# Side-chain swaps in a nanobody against deoxycytidine kinase

The target is deoxycytidine kinase: MATPPKRSCPSFSASSEGTRIKKISIEGNIAAGKSTFVNILKQLCEDWEVVPEPVARWCNVQSTQDEFEELTMSQKNGGNVLQMMYEKPERWSFTFQTYACLSRIRAQLASLNGKLKDAEKPVLFFERSVYSDRYIFASNLYESECMNETEWTIYQDWHDWMNNQFGQSLELDGIIYLQATPETCLHRIYLRGRNEEQGIPLEYLEKLHYKHESWLLHRTLKTNFDYLQEVPILTLDVNEDFKDKYESLVEKVKEFLSTL

The starting nanobody (VHH) is: EVQLVESGGGLVKPGGSLRLSCAASGFTLEYYPMAWFRQAPGKEREFVSAIMYSGGTYYADSVKGRFTISRDNAKNSLYLQMNSLRAEDTAVYYCAANTSPFGRFGDEKNYGYWGQGTLVTVSS

A model of the two together, with the target as the first chain:
């Protein structure tokens, strides 16, 4: 009795570094504290690297632009599409979400081929993921009528196809969920002082919070990526100031990583 | 159920003052960008003023220096103090709550909750 061999799906050539490097997504609502948390982690171990989310880099171009500093094509186009999105979201949400996800995939693939080659226990932290791109942010834009039915269908088709091309090389080994109340997030938006965010209402943060909770805490959200059902999730309560909980959070992360 | 109820409109002479109030129920007004819009007879509704969670305020050029937006979080209420009133300020004034994270404060499409309006007439 012989079992036929499994067929591999066609994909881009994967680097052997992709299976060796642990890939951990850091998830959380707007202004939950991801950038602060990620900077802390990066300082703790040379074997740990971070892939920032494209949107965070695009937001900073306007406020910190040095006239002598050259912009990458991604930063230039991202800054432009971000302005278009704030001006007319019902026209530009599909363009914005598609370019954000594309930019993320390229940055993550580039990081897999980077410095962690000689690391003993390499970990690559992703600031959010292609899954939050689709199931949190793009989904909310569709529900808010900022994408029509055709755009949403095409986005999902494109998203499925793009992520099937990279196969196992970008699959997550774990997720860290930074849990904060919508009210905490609203206050932190105010404190960080980005002009374009000062109009964000609590109701929007509540909608995003509900989606994060369904996906990461209750695990009731269905995705087209079956493996995510088995990915371990570490939930960290980040409502309190990080300086008061710094050591506790770090120890929880180290313990979490040791189980992977 | 979300409700916004304006009051304080009326007839006033040019150069006079009037204070509009908007009582909110069903949500905490502080946590939403709040705005006043107005619509003169035969004209499109236009932005007047907004206040953010942070307390930051914005005004249309036509009312800067004459109108002051404020809120009282304990009373869950929004206010518009209108001074040095002119005939062109005659309009129905609307209180609105922003429910969109996108777009400009002056775009009425970004406001999901509206009051019924209160009439302000400036006439000698």
């Amino acid at each position: 009795m012989a079992t036929p061999p499994k067929r591999s799906c066609p994909s881009f050539s994967a680097s052997s570094e992709g299976t060796r490097i642990k890939k951990i997504s850091i998830e959380g609502n707007i202004a939950a504290g991801k950038s602060t948390f990620v900077n802390i982690l990066k300082q703790l171990c040379e074997d740990w690297e971070v892939v920032p989310e494209p949107v965070a880099r695009w937001c900073n171009v306007q406020s910190t632009q040095d006239e002598f500093e050259e912009l990458t094509m991604s930063q230039k186009n991202g800054g432009n599409v971000l302005q278009m999105m704030y001006e007319k979201p019902e026209r530009w949400s599909f363009t914005f979400q598609t370019y954000a996800c594309l930019s993320r995939i390229r940055a993550q693939l580039a990081s897999l081929n980077g410095k962690l080659k000689d690391a003993e226990k390499p970990v690559l932290f992703f600031e959010r993921s292609v899954y939050s791109d689709r199931y949190i942010f793009a989904s909310n834009l569709y529900e808010s009528e900022c994408m029509n039915e055709t755009e949403w269908t095409i986005y999902q088709d494109w998203h499925d196809w793009m992520n099937n091309q990279f196969g196992q090389s970008l699959e997550l080994d774990g997720i860290i969920y930074l849990q904060a109340t919508p009210e905490t997030c609203l206050h932190r938006i105010y404190l960080r002082g980005r002009n374009e965010e000062q109009g964000i209402p609590l109701e929007y943060l509540e909608k995003l919070h509900y989606k994060h909770e369904s996906w990461l805490l209750h695990r009731t959200l269905k995705t087209n990526f079956d493996y995510l059902q088995e990915v371990p999730i570490l939930t960290l309560d980040v409502n309190e100031d990080f300086k008061d909980k710094y050591e506790s959070l770090v120890e929880k992360v180290k313990e979490f990583l040791s189980t992977l | 159920e979300v409700q916004l109820v304006e009051s304080g409109g009326g007839l006033v002479k040019p150069g006079g003052s009037l204070r509009l109030s908007c009582a909110a129920s069903g949500f905490t007004l502080e946590y939403y960008p709040m705005a006043w819009f107005r619509q003169a007879p035969g004209k499109e509704r236009e932005f007047v003023s907004a206040i953010m969670y942070s307390g930051g305020t914005y005004y249309a050029d036509s009312v800067k220096g004459r109108f002051t937006i404020s809120r009282d979080n304990a009373k869950n209420s929004l206010y518009l103090q209108m001074n040095s009133l002119r005939a062109e300020d005659t309009a129905v004034y609307y209180c609105a709550a922003n429910t969109s994270p996108f777009g400009r404060f002056g775009d009425e499409k970004n406001y999901g909750y509206w009051g019924q309006g209160t009439l302000v007439t400036v006439s000698s």

Residues are numbered sequentially along each chain, not by an antibody scheme. The site takes in three stretches of the kinase: Met85 to Glu90, a helical face from Glu183 to Tyr190, and Gln198 to Glu206, which includes a short loop. The nanobody's CDR3 reaches the first and third stretches, CDR2 rests on the second, and CDR1 bridges the second and third. All structures here are modelled, and every outcome is predicted from them rather than measured.

## P101I

By the model, this mutant is far less likely to bind than the start. In CDR3, Pro101 sits against the target's Tyr204; with isoleucine, the nanobody cannot be placed reliably. Proline's ring may hold the loop in a shape that fits.

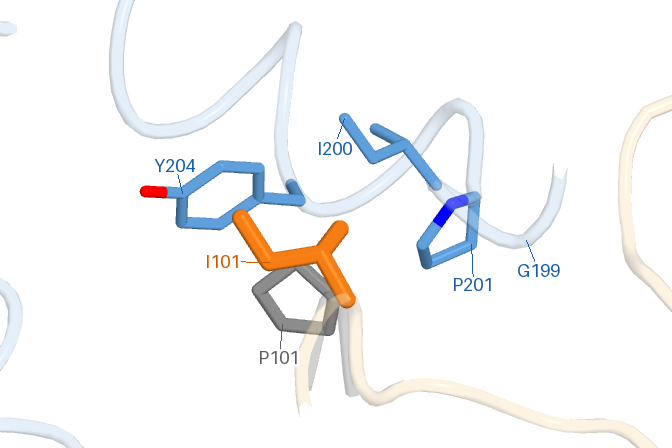
P101I laid onto the earlier pose, with the old side chain gray, the new one orange, and target residues Gly199, Ile200, Pro201 and Tyr204 blue. In every panel, a dashed line is a polar contact in that particular model; the description keeps to bonds found in a majority of the models.

## M52S and R104Y

Together these swaps make predicted binding far less likely. Met52 in CDR2 only grazes the target's Gln198 and Gly199, while Arg104 in CDR3 forms a salt bridge with its Glu87. Tyrosine cannot supply that charge, but no convincing complex emerges and either swap could be responsible.

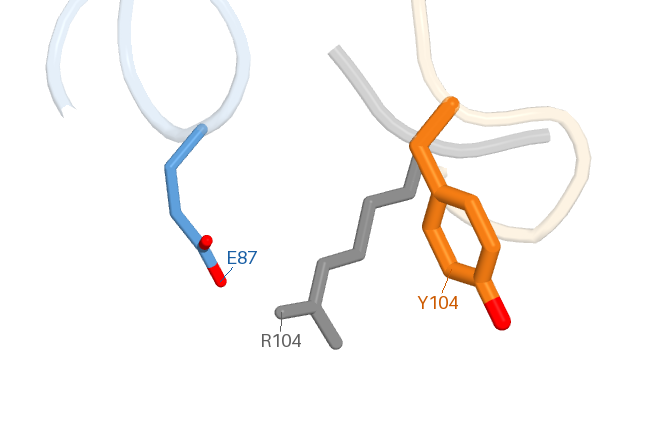
R104Y overlaid on the earlier pose, beside target Glu87.

## N110R

The model finds this mutant more likely to bind, making it the best design so far. Asn110 in CDR3 has no lasting contact, whereas arginine hydrogen-bonds to the backbone of target Gly199, probably thanks to its longer reach. The nanobody's Pro101 and Arg104 also gain packing, though its Tyr32 leaves target Pro201.

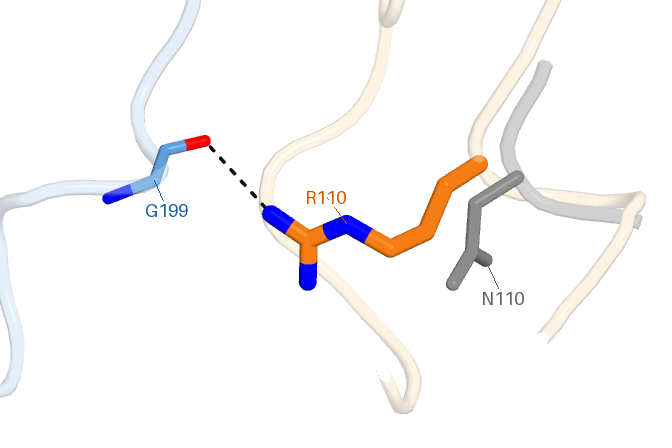
N110R with target Gly199.

## G103D

Aspartate at this CDR3 position leaves the nanobody less likely to bind in the model. It keeps glycine's backbone hydrogen bond to target Tyr86 and adds contact with Pro89, but brings a negative charge near the kinase's Glu90. Repulsion is a plausible cause, and the nanobody's neighbouring Arg104 loses packing too.

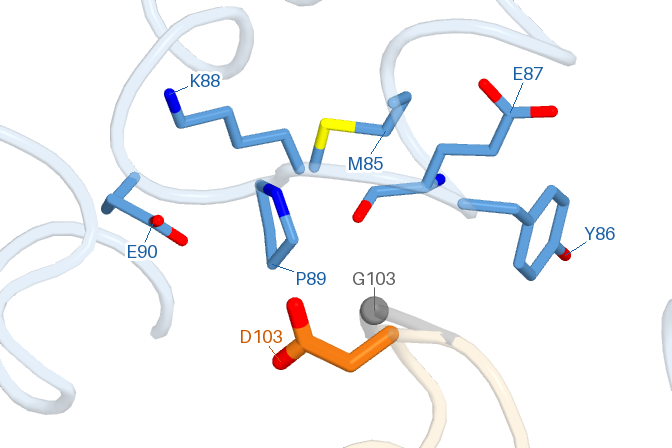
G103D beside the target stretch from Met85 to Glu90.

## Y31L

Predicted binding becomes far less likely with this CDR1 swap. Tyr31 lies against the target's Leu186 and Leu202 and shares a backbone hydrogen bond with the latter. Leucine might seem suited to such greasy neighbours, yet it yields no dependable pose, and the contacts do not say why.

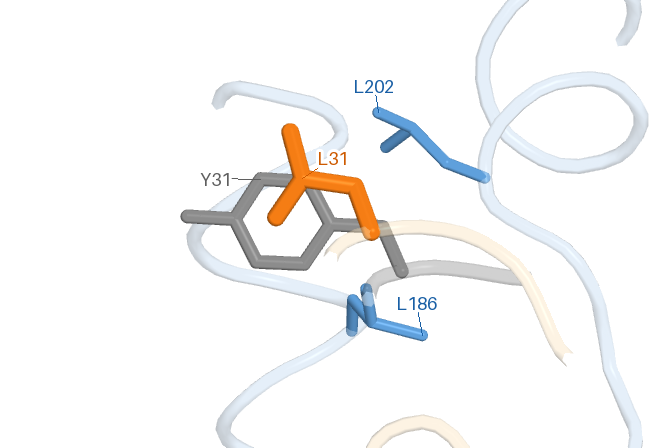
Y31L with target Leu186 and Leu202.

## M52S and Y53V

This CDR2 pair is less likely to bind, by the model. Tyr53 rests on the target's Leu186 and Tyr190, whereas valine merely brushes its Gln198 and Ile200. Ser52, like the methionine it replaces, hardly reaches the kinase. Lost packing against the helix may contribute, although the swaps are not separated.

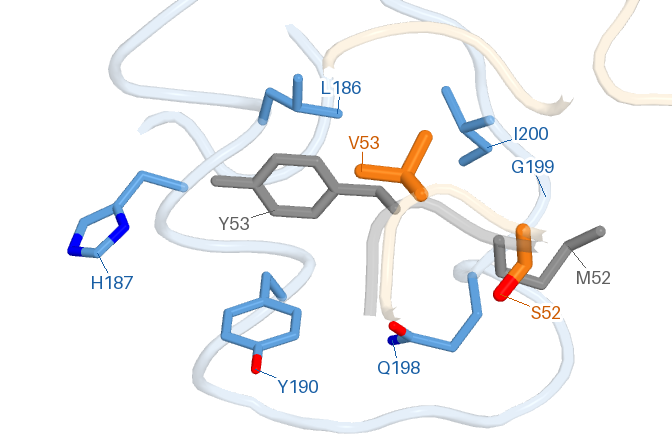
M52S and Y53V among target residues including Leu186, Tyr190, Gln198 and Ile200.

## G103S and R110K

The model rates this mutant far less likely to bind. In the best design so far, CDR3's Gly103 and Arg110 hydrogen-bond to the target backbone at Tyr86 and Gly199 respectively; the mutant has no trustworthy placement. Serine may restrict the loop, or lysine may substitute poorly for arginine's broader hydrogen-bonding group.

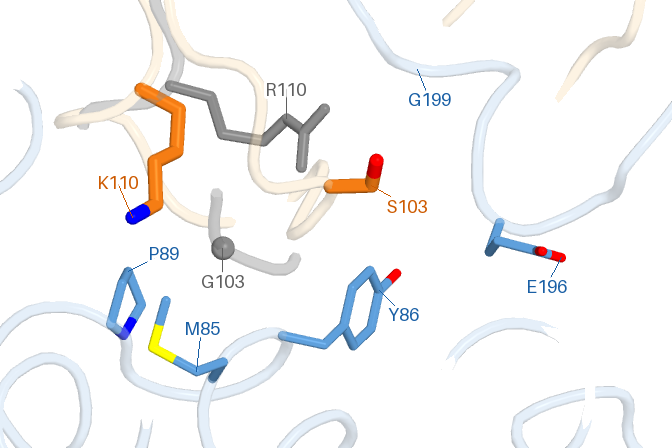
G103S and R110K laid onto the earlier pose, near target Tyr86, Pro89 and Gly199.

## Y31N and Y53R

Replacing both tyrosines makes binding less likely in the model. In CDR1, Asn31 retains the contacts with target Leu186 and Leu202, backbone bond included. In CDR2, Arg53 still meets Leu186, but both it and Ser54 come away from the target's Tyr190. That points tentatively to the ring at position 53.

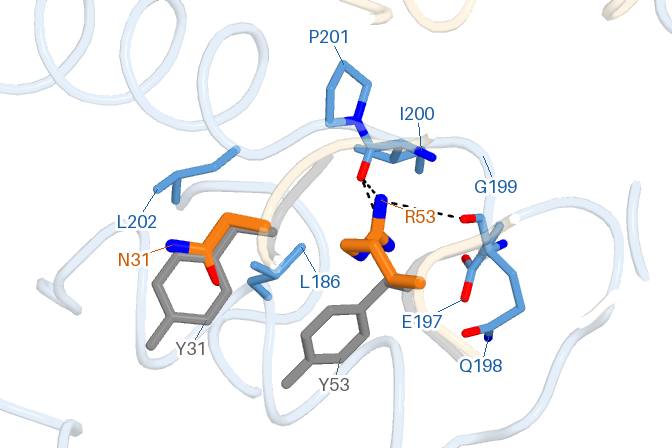
Y31N and Y53R with target Leu186 and the stretch from Glu197 to Leu202.

## F102K

With lysine here, the nanobody is predicted to be far less likely to bind. Phe102 in CDR3 nestles among the target's Met85, Pro89 and Leu141. The mutant gives no reliable structure to inspect, but burying a charge in that hydrophobic patch would probably be costly.

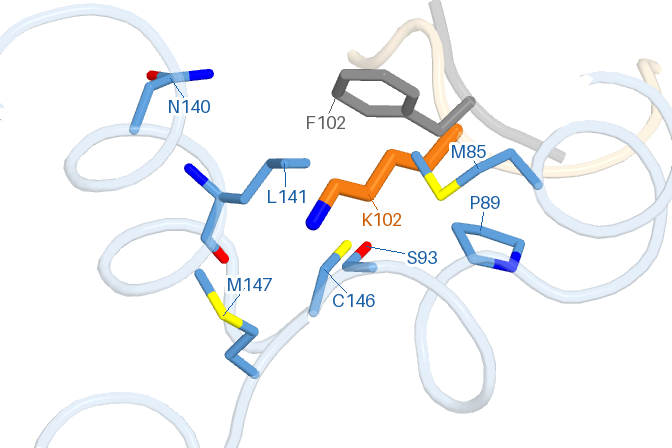
F102K overlaid on the earlier pose, among target residues including Met85, Pro89 and Leu141.

## S100Q

This CDR3 mutant is more likely to bind, by the model, so S100Q joins N110R. Serine lightly touches the target's Gly199 and Pro201; the longer glutamine does the same and also skims its Ser144 and Cys146. Such faint contacts do not really explain the gain.

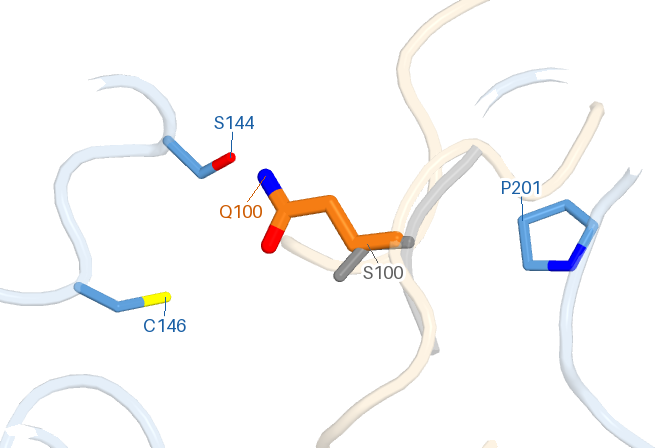
S100Q with target Ser144, Cys146 and Pro201.

## M52N and R110N

Modelled binding is far less likely with these two asparagines, and no clear pose results. Restoring Asn110 removes the arginine that bonds to target Gly199, while Asn52 puts a polar group where methionine grazes target Gln198 and Gly199. The start adopts a pose with Asn110, so M52N may share the blame.

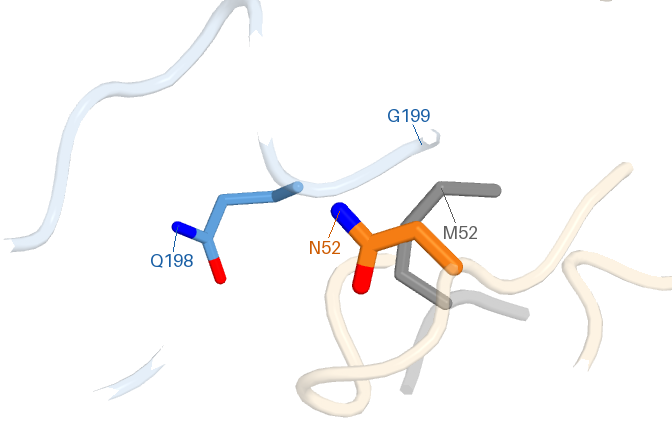
M52N with target Gln198 and Gly199.

## S54G and N98K

The pair makes binding more likely in the model, and both swaps are kept. In CDR3, Lys98 turns asparagine's glancing contact into a hydrogen bond to the backbone of target Gly199. In CDR2, Gly54 gives up most of serine's contact with target Tyr190.

Elsewhere, the nanobody's Tyr32 regains target Pro201, its Tyr53 hydrogen-bonds to target His187, and its Arg110 forms a salt bridge with target Glu90, while its Arg104 loses contacts. Lysine's reach or glycine's flexibility could each lie behind this rearrangement.

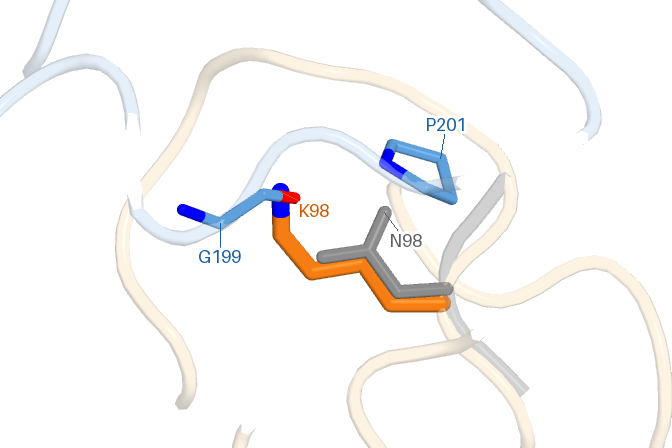
N98K with target Gly199 and Pro201.

## Y53V and F102Y

By the model, this mutant is about as likely to bind as the best design so far, and it is not kept. Val53 trades tyrosine's helix contacts for a backbone hydrogen bond with target Gln198. Tyr102 keeps the target's Pro89 and Leu141, leaves Met85 and Tyr86, reaches Ser144, Cys146 and Tyr204, and hydrogen-bonds to Asn140. The nanobody's Lys98 and Gly103 lose their hydrogen bonds, so gains and losses may cancel.

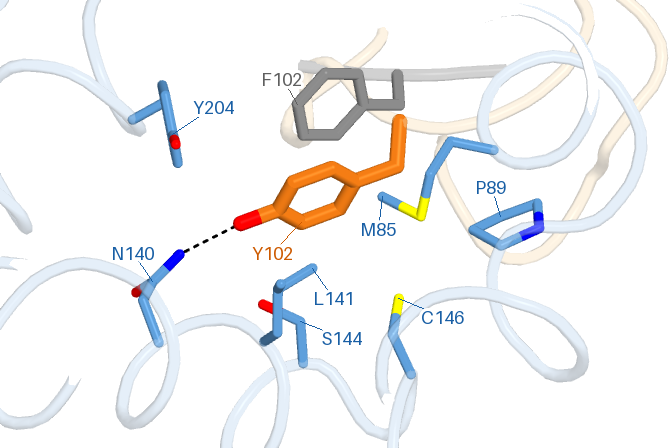
F102Y among target residues including Pro89, Asn140, Leu141 and Tyr204.

## T99S and R104P

These CDR3 swaps give a design the model considers more likely to bind, and both carry forward. Ser99 touches target Glu203 more lightly than threonine does, while the nanobody's Tyr113 now packs there. Pro104 gives up the salt bridge to target Glu87 and leans against it instead, and the nanobody's Asp107 no longer sits close to target Glu90. A stiffer loop or reduced repulsion could help, but neither swap can be credited alone.

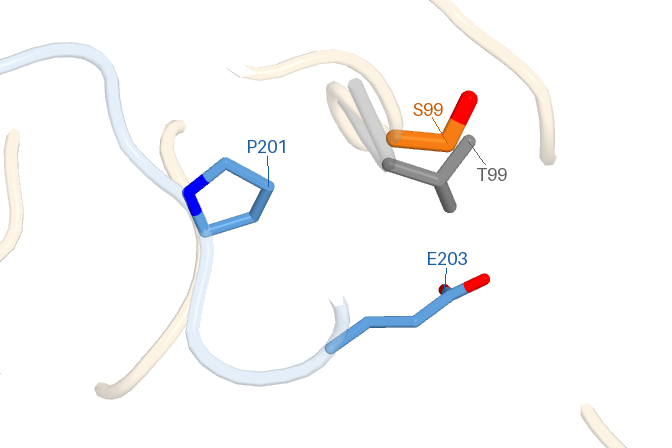
T99S with target Pro201 and Glu203.

## M52I

Isoleucine makes predicted binding more likely and is retained. Where methionine only brushes target Gln198, the branched side chain sits against it, perhaps because it is less mobile. Over in CDR3, Phe102 recovers target Leu141 and Gly103 gains further hydrogen bonding to target Tyr86.

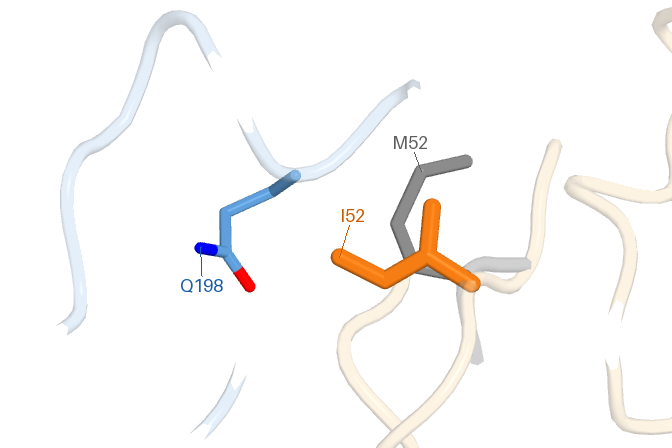
M52I with target Gln198.

## F102W and R110M

The modelled likelihood of binding is essentially unchanged, so the best design so far stands. Trp102 covers phenylalanine's patch and extends to the target's Tyr86, Cys146 and Tyr204. Met110 stays against target Pro89 but cannot form arginine's salt bridge to Glu90. Extra packing may offset the lost charge pair.

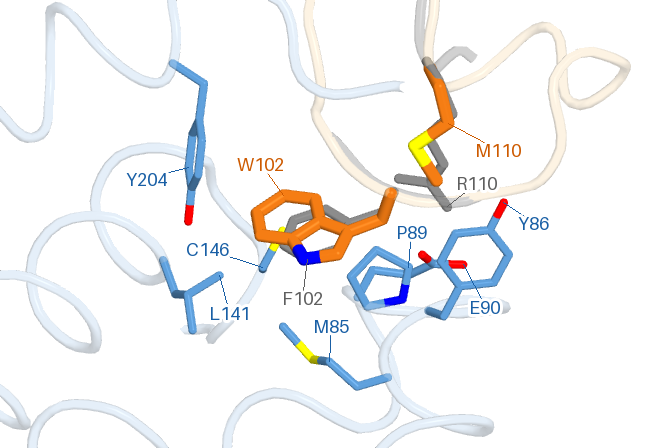
F102W and R110M with target residues including Met85, Pro89, Glu90 and Leu141.

## The final design and what the target wants

The best design overall carries M52I, S54G, N98K, T99S, S100Q, R104P and N110R. By the model, it is far more likely to bind than the start, and its interface is predicted with confidence.

Its sequence is: EVQLVESGGGLVKPGGSLRLSCAASGFTLEYYPMAWFRQAPGKEREFVSAIIYGGGTYYADSVKGRFTISRDNAKNSLYLQMNSLRAEDTAVYYCAAKSQPFGPFGDEKRYGYWGQGTLVTVSS

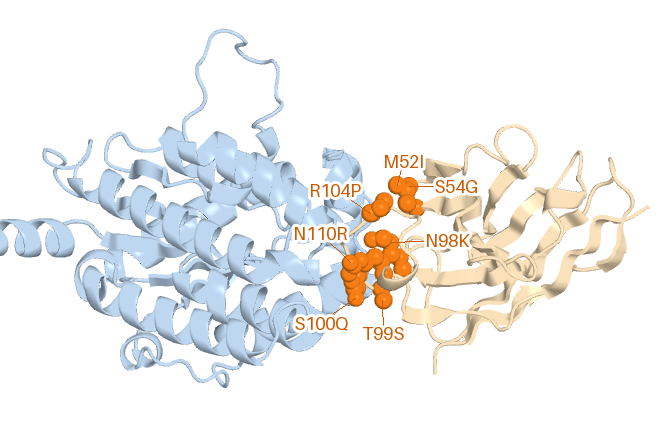
The whole final complex, with the target pale blue, the nanobody pale orange, and side chains that differ from the start as orange spheres.

The predictions favor an interface carried by aromatic rings: the nanobody's Tyr31 on target Leu186 and Leu202, its Tyr53 on the helix bearing His187 and Tyr190, and its Phe102 in the target patch of Met85, Pro89 and Leu141. Tyrosine and tryptophan appear tolerable at 102, and valine at 53 in one pairing, though none is tested alone.

Around these, the model prefers a nanobody with Pro101 and Gly103 in CDR3, isoleucine at 52, glutamine at 100, and arginine at 110, within reach of the target's Gly199 or Glu90. Gly54 with Lys98, and Ser99 with Pro104, are favored as pairs. The predictions argue against isoleucine at 101, leucine at 31, a positive charge at 102 in the hydrophobic patch, and an acid at 103 beside the target's Glu90.